The starting design is an 86-residue minibinder that lays its fourth and fifth helices against a largely helical face of its target, a HEPN domain-containing protein from Cyanophyceae.

Target sequence: MNDLSEARSLLNAANRDLRAMSGMTDSQVFADEIFGFHGQQTAEKALKAWISALGEVFPFTHDVAALLRIIEAKGYDVSSFWELAAFNDFAVRLRYAELENDVEPLDREQSIAMAQAIYQHVDNFISGQVSS

Starting design: SEALEIARSLDYASEADKRRWTELFIAAVRRGDEALARRLIAVGSERGGSSVMSHAYSFFQAHGLRRIQRLFLRFLRDYFRAKRAQ

In silico complex, binder last:
């Protein structure tokens, strides 16, 4: 059975993290690891909301890729959201992952846009379940 | 290129062919052929969808291919961003 109440609660929590990261565009004020933490929390909570709305029990994990796999296994195309797995770097504080050769600078505007995209997609999905 | 012709001919419902795509992508990255790697992303996304993406990500993770995994996610981001802008 799906749990739209749990799904909505998780999505509301994701929105609070999305609003937080959206206010952290100044990298001289907000470190990348703090910005990225809220991005990771947004993605994790939104995907858990989606899993709850599908009637599945989400695992107790921070692994965005694992959450995406659950949704894909239910027959949904998550190709455009796979880049969210990059937020896994912030599930463990980024400072211990430094010195990797091809790490590109964090693009905060793009990161916010992707977090907003998954939030909006799940909001639309849950709303469609209620209104149908 | 020969890699693109192969990728276009794959049966993306086949686990063996998803692995074949993954191997083509790894080879392109290892050769430094970014243009080919990005075109492989486009073919994989259009023909294989999330299933081949999930297979490839799991393969990179299981084999500790962190640099290739990061490039894979970057190229996916760029592909879908460009697609949305059209």
């Amino acid at each position: 059975m799906n749990d739209l109440s749990e799904a909505r609660s998780l999505l509301n929590a994701a929105n609070r993290d999305l609003r937080a990261m959206s206010g952290m565009t100044d990298s001289q004020v907000f470190a990348d690891e703090i910005f990225g933490f809220h991005g990771q929390q947004t993605a994790e909570k939104a995907l858990k909301a989606w899993i709850s709305a599908l009637g599945e029990v989400f695992p107790f994990t921070h692994d965005v890729a694992a959450l995406l796999r659950i949704i894909e296994a239910k027959g949904y195309d998550v190709s455009s959201f796979w880049e969210l797995a990059a937020f896994n770097d912030f599930a463990v504080r980024l400072r211990y992952a430094e010195l990797e050769n091809d790490v590109e600078p964090l693009d905060r505007e793009q990161s916010i846009a992707m977090a907003q995209a998954i939030y909006q997609h799940v909001d639309n999905f849950i709303s469609g379940q209620v209104s149908s | 290129s020969e890699a693109l012709e192969i990728a276009r001919s794959l049966d993306y419902a086949s686990e063996a062919d998803k692995r074949r795509w993954t191997e083509l992508f790894i080879a392109a990255v290892r050769r430094g052929d970014e243009a080919l790697a990005r075109r492989l992303i486009a073919v994989g996304s259009e023909r294989g969808g999330s299933s081949v993406m999930s297979h490839a990500y799991s393969f990179f993770q299981a084999h500790g291919l962190r640099r290739i995994q990061r490039l894979f996610l970057r190229f996916l981001r760029d592909y879908f961003r460009a697609k949305r802008a059209q």

All structures and outcomes here are computed, and none has been confirmed by experiment. Target residues are always marked as such, and the rest belong to the binder.

On helix 4, M53, S54 and Y57 gather around target W82, with Y57 also covering target A65 and A85. S50 rests against target E72 and has a backbone hydrogen bond to target S79, while S58 hydrogen-bonds to target R69. On helix 5, L73 sits on target A85 and A86, and F80 on target S79 and S80. R67, R70, R74 and R77 form salt bridges with an acidic target loop carrying E100, D102 and E104.

## Trial 1: S50H + S54N + R74K + F80Q

With S50H + S54N + R74K + F80Q, predicted affinity is much lower than for the starting design. The variant cannot be placed reliably on the target, so its contacts are unknown. The edits enlarge the serines beside target E72 and W82, shorten the side chain paired with target E104, and remove the ring lying on target S79 and S80. Any of these could be responsible. The starting design remains the incumbent, the best design so far and the basis for the next trial.

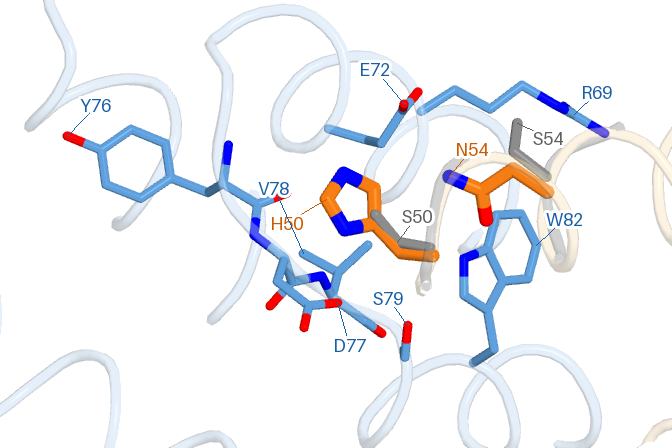
S50H and S54N laid onto the starting pose near target E72, S79 and W82, with old side chains gray, new ones orange and target residues blue. Each close-up shows one of several predicted models, with close polar atoms joined by dashes; the discussion ignores those that don't recur across predictions.

## Trial 2: R77G

R77G is computed to be strongly favorable and is carried forward. The arginine lay against target E83, hydrogen-bonded to target Q110 and paired with target E104, whereas glycine only grazes target E83. Other residues compensate: R81 gains a salt bridge with target E83 and a hydrogen bond to target Q110, and S54 gains a backbone hydrogen bond to target R69. Removing the long side chain may let its neighbors settle better, although R74 loses its packing against target E104.

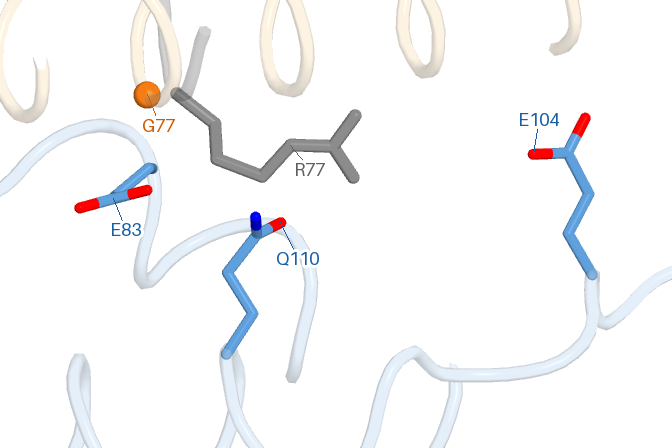
R77G with target E83, E104 and Q110.

## Trial 3: M53L + S54R + G77M + F80N

Predicted affinity is higher with M53L + S54R + G77M + F80N, and all four edits enter the incumbent. L53 stays on target W82 and also reaches target S79. R54 trades the serine's hydrogen bonding with target R69 for a salt bridge with target E72. M77 extends to target Q110 and M114, and N80 replaces aromatic packing with hydrogen bonds to target E83 and the backbone of target S80. Nearby, D78 gains a hydrogen bond to target Q110, while R81 lets go of target E83. The improvement cannot be assigned to any one edit.

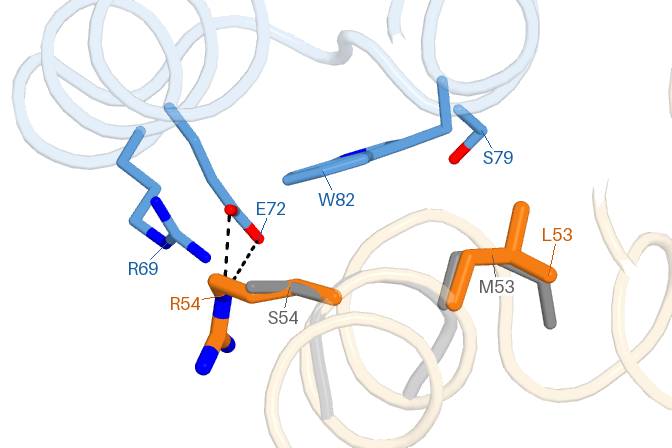
S54R and M53L with target R69, E72, S79 and W82.

## Trial 4: R54F + R84E

R54F + R84E is predicted to be strongly deleterious, and no dependable binding arrangement emerges. In the incumbent, R54 pairs with target E72 and R84 with target E83. Phenylalanine cannot form a salt bridge, and glutamate would bring a negative charge toward another carboxylate. Disturbing charge pairing on both helices plausibly explains the loss, though each edit's share is unknown.

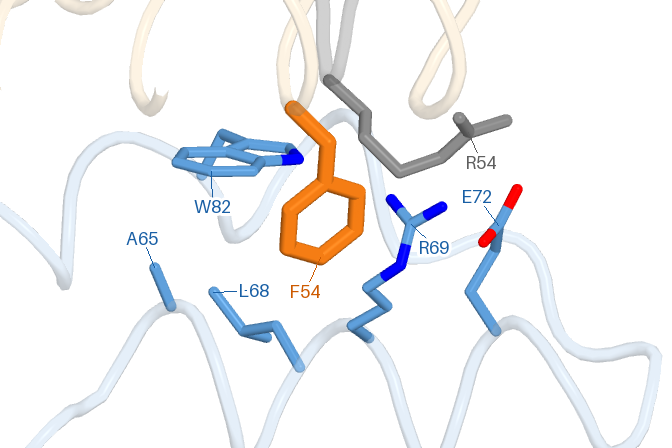
R54F with target R69, E72 and W82.

## Trial 5: V52L + S58E + F59R + M77R

V52L + S58E + F59R + M77R is predicted to be roughly neutral, so the incumbent stays. Positions 52 and 59 make no lasting contact before or after. E58 turns a hydrogen bond with target R69 into a salt bridge. R77 keeps the methionine's packing against target Q110 and M114 and adds a salt bridge with target E104. Extra charge pairs thus need not improve a design. Arginine at 77 may be more tolerable here than at the start, or the other edits may mask its cost.

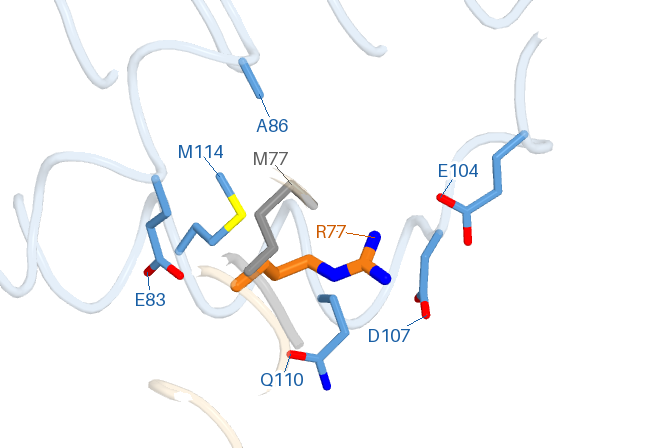
M77R with target E83, E104, Q110 and M114.

## Trial 6: D78S

D78S lowers predicted affinity and is not kept. The aspartate on helix 5 hydrogen-bonds to target Q110, which the shorter serine hardly reaches. A carboxylate is a good acceptor for a glutamine amide, and losing that bond is the likely cost.

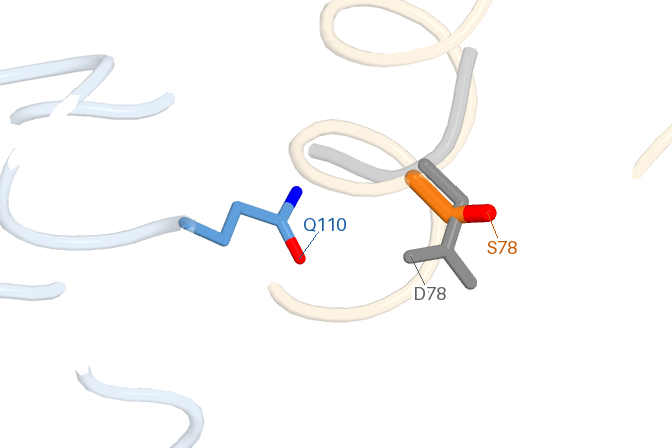
D78S with target Q110.

## Trial 7: F59Y + R81S

F59Y + R81S is computed to be favorable, and the variant becomes the incumbent. Neither aromatic residue at 59 holds a contact with the target. R81 had a salt bridge with target D107 and leaned on target Q110, which serine only brushes. M77 also loses its backbone hydrogen bond to target Q110. These losses do not explain the gain, and the two edits cannot be separated.

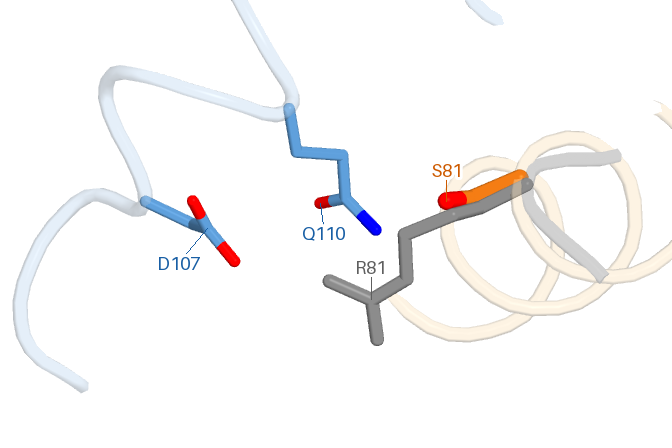
R81S with target D107 and Q110.

## Trial 8: Q61E

Q61E is predicted to be beneficial and is retained. The glutamine on helix 4 had no stable partner on the target, but the similarly sized glutamate forms a salt bridge with target R69. It also comes close to the negatively charged target D63, so the attraction appears to outweigh that repulsion. On helix 5, R84 gains packing against target A113.

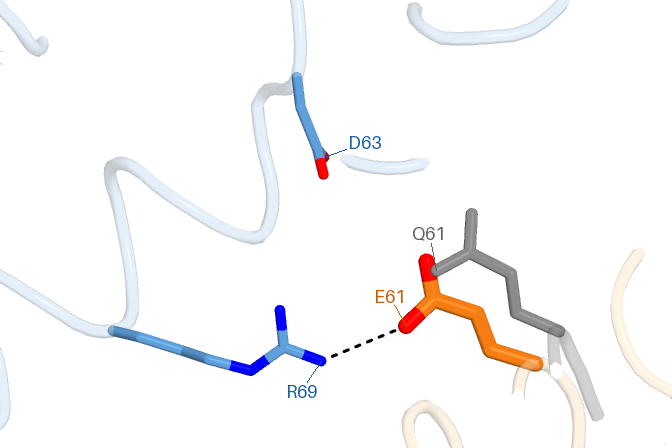
Q61E with target D63 and R69.

## Trial 9: R54S + N80F

Predicted affinity is lower with R54S + N80F. S54 remains against target W82 but exchanges the salt bridge with target E72 for a hydrogen bond to target R69. F80 spreads across target S79, S80 and E83, giving up the asparagine's hydrogen bond to that glutamate, and R84 slips off target A113. Both edits remove a polar interaction, and this trial alone cannot say which matters.

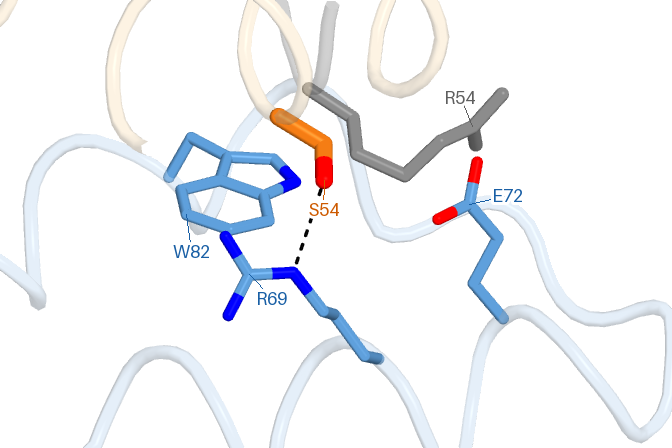
R54S with target R69, E72 and W82.

## Trial 10: R84M

R84M is computed to be highly unfavorable. Near the end of helix 5, the arginine forms a salt bridge with target E83 and lies against target A113 and M114. Methionine keeps no persistent contact, despite being long and flexible. This suggests that the charge pair helps hold the side chain where it can also pack.

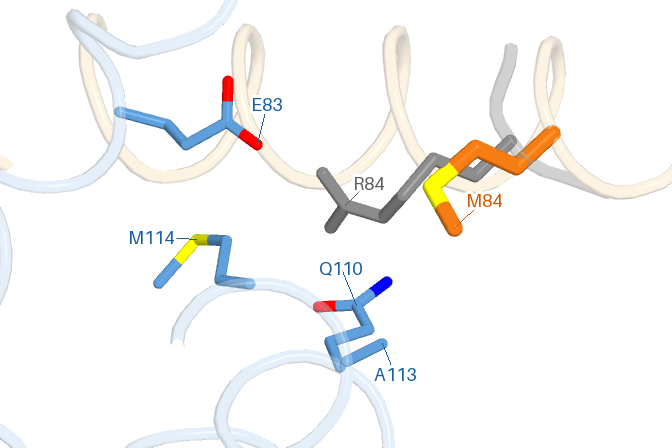
R84M with target E83, Q110, A113 and M114.

## Trial 11: R84H

R84H makes predicted affinity much lower. Histidine can hydrogen-bond, but it is shorter than arginine and mostly uncharged, and it loses hold of target E83, A113 and M114. As in trial 10, a new salt bridge between R70 and target D102 does not compensate. Position 84 appears to need reach and positive charge together.

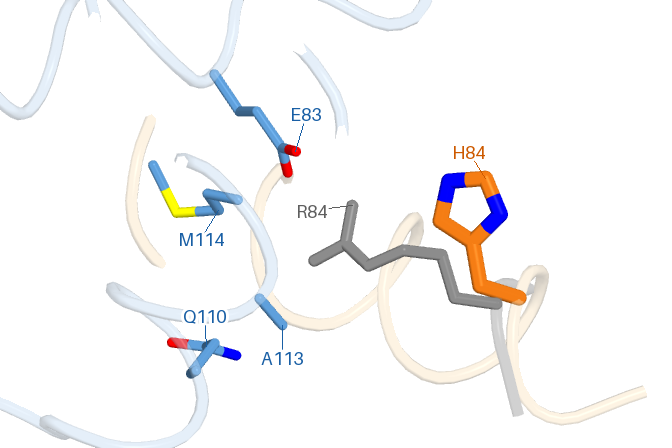
R84H with target E83, Q110, A113 and M114.

## Trial 12: S50E + L53M + Y57D + R66K

S50E + L53M + Y57D + R66K is predicted to be severely deleterious, and the binder's placement becomes uncertain. In the incumbent, S50 nestles against target V78 and S79 and hydrogen-bonds to target E72 and W82, while Y57 covers target A65, W82 and A85. An acid beside target E72 and another on that nonpolar patch are the likeliest problems. L53M restores the starting residue, and R66K is a conservative change at a position without regular target contact, but no edit is isolated here.

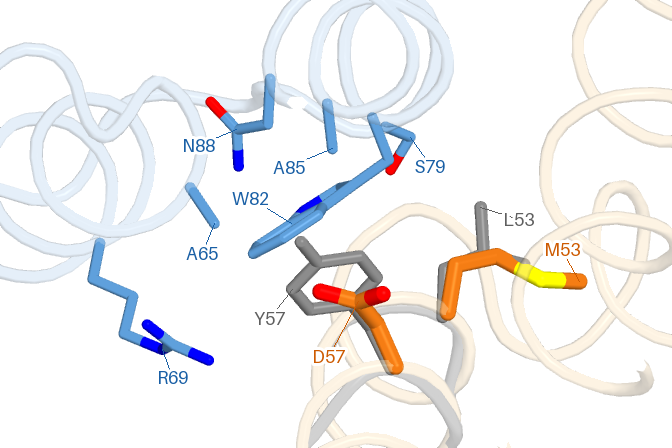
Y57D and L53M laid onto the incumbent's pose near target A65, W82, A85 and N88.

## Trial 13: R54L

Predicted affinity falls sharply with R54L. Leucine still touches target W82 and also meets target R69, but the salt bridge with target E72 disappears. On the other helix, R84 loses its packing against target A113 and M114. A purely nonpolar side chain may be poorly suited between charged target residues, and may disturb how the whole binder sits.

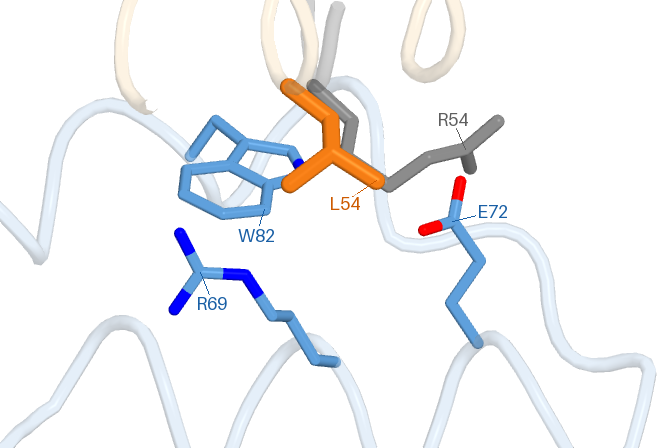
R54L with target R69, E72 and W82.

## Trial 14: Y57G

Y57G is computed to be very unfavorable. The tyrosine covers target A65, W82 and A85 and hydrogen-bonds to target N88, and glycine does neither. Small alanines beside a tryptophan offer a natural seat for an aromatic ring, so leaving it empty is probably costly. Glycine may also loosen helix 4.

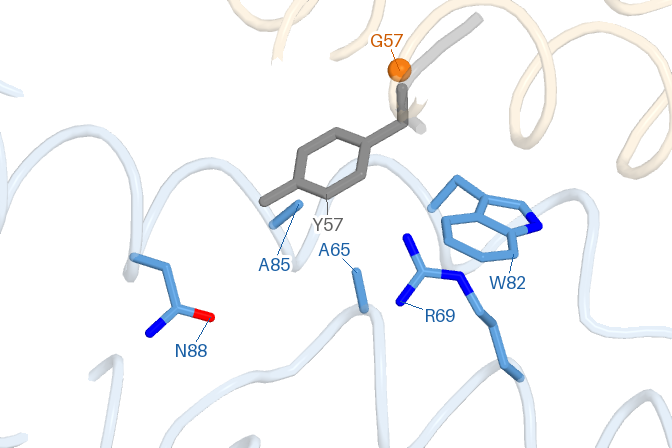
Y57G with target A65, W82, A85 and N88.

## Trial 15: R54S

R54S alone leaves predicted affinity about the same, and the incumbent keeps R54. Serine stays against target W82 and replaces the salt bridge to target E72 with a hydrogen bond. Set beside the leucine result, this suggests that a polar interaction matters more here than length or charge. It also points to N80F as the source of the loss in trial 9, at least in combination with S54.

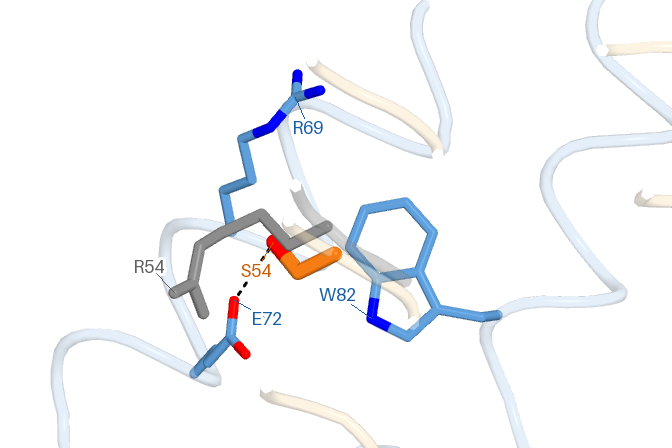
R54S with target R69, E72 and W82.

## Trial 16: R54E + S81H

R54E + S81H is predicted to be deleterious. E54 keeps the contact with target W82 but switches its salt bridge from target E72 to target R69. H81 rests on target Q110, as the serine does in the incumbent. The new glutamate might be repelled by target E72 or compete with E61 for target R69, though the bulkier histidine could also contribute.

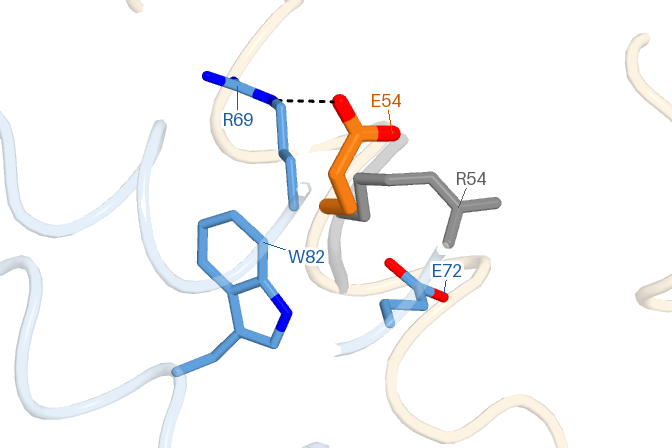
R54E with target R69, E72 and W82.

## Trial 17: M77E

With M77E, predicted affinity is far lower. Glutamate still lies against target Q110 and M114, but it now touches target E83 as well. S50 loses its backbone hydrogen bond to target S79, and R84 comes away from target A113 and M114. Since glycine, methionine and arginine have all been accommodated at 77 in some setting, negative charge beside target E83 is the probable difficulty.

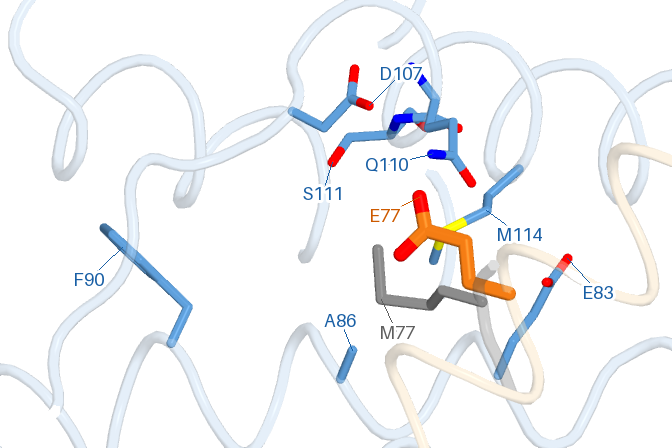
M77E with target E83, D107, Q110 and M114.

## Trial 18: L73A

L73A is computed to be strongly unfavorable, leaving the binder without a well-defined position on the target. The leucine reaches from helix 5 onto target A85 and A86. Because those side chains are so small, the binder presumably has to supply the nonpolar bulk, and alanine is too short to do so.

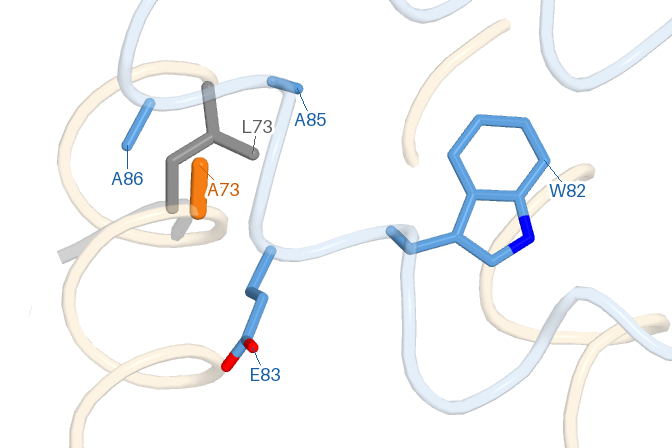
L73A with target W82, E83, A85 and A86.

## Trial 19: S50L

S50L is predicted to be highly deleterious, and the modelled complex is too uncertain to show new contacts. The serine fits closely against target V78 and S79 while hydrogen-bonding to target E72 and W82. Leucine removes the hydroxyl and adds bulk, so lost bonds, crowding or both could account for the result.

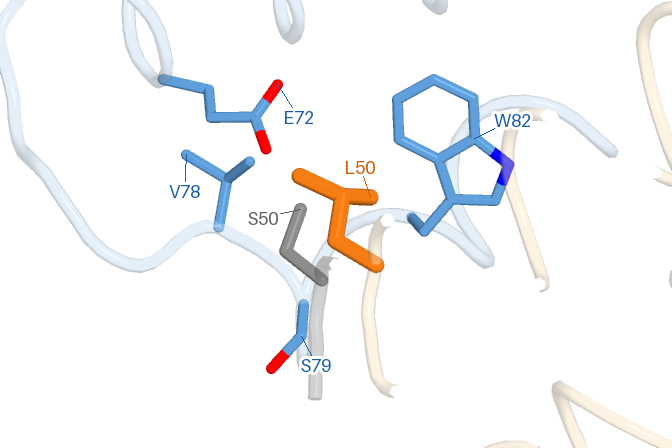
S50L with target E72, V78, S79 and W82.

## The final design and what the target favors

The best design overall is the incumbent from trial 8. It differs from the start by M53L + S54R + F59Y + Q61E + R77M + F80N + R81S, its predicted affinity is much higher, and its interface is modelled with confidence.

Final design: SEALEIARSLDYASEADKRRWTELFIAAVRRGDEALARRLIAVGSERGGSSVLRHAYSYFEAHGLRRIQRLFLRFLMDYNSAKRAQ

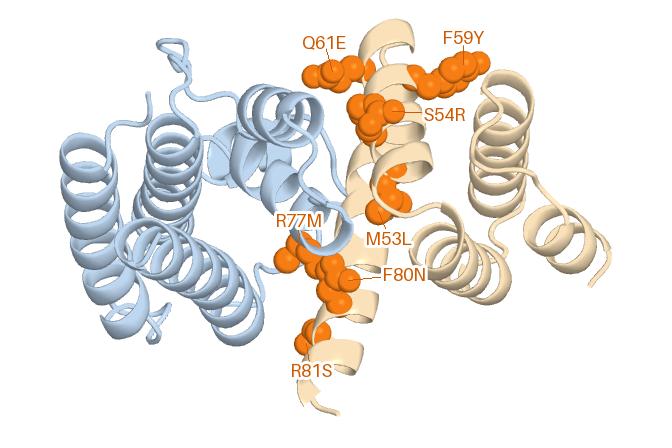
The whole final complex, with the target pale blue, the binder pale orange and side chains that differ from the start as orange spheres.

The predictions favor a nonpolar center with well-matched polar groups around it. At the center, they favor a large ring at 57 and leucine-sized bulk at 73 to cover target A65, W82, A85 and A86. L53 and L76 also lie against target W82, though their individual contributions are untested.

Around this center, helix 4 does best with a small hydrogen-bonding serine at 50, arginine or serine at 54 to engage target E72, and glutamate at 61 to pair with target R69. On helix 5, the predictions favor aspartate at 78 for target Q110, arginine at 84 for target E83, and probably asparagine over phenylalanine at 80. Methionine at 77 fits against target Q110 and M114, although it arrived with other edits.

The changes to avoid, by these predictions, are stripping the side chain from 57 or 73, placing a bulky nonpolar residue at 50 or 54, putting an acid at 77, shortening D78, and giving up the long, positive side chain at 84. Salt bridges are best judged one position at a time, since designs that shed those at 77 and 81 still rose in predicted affinity.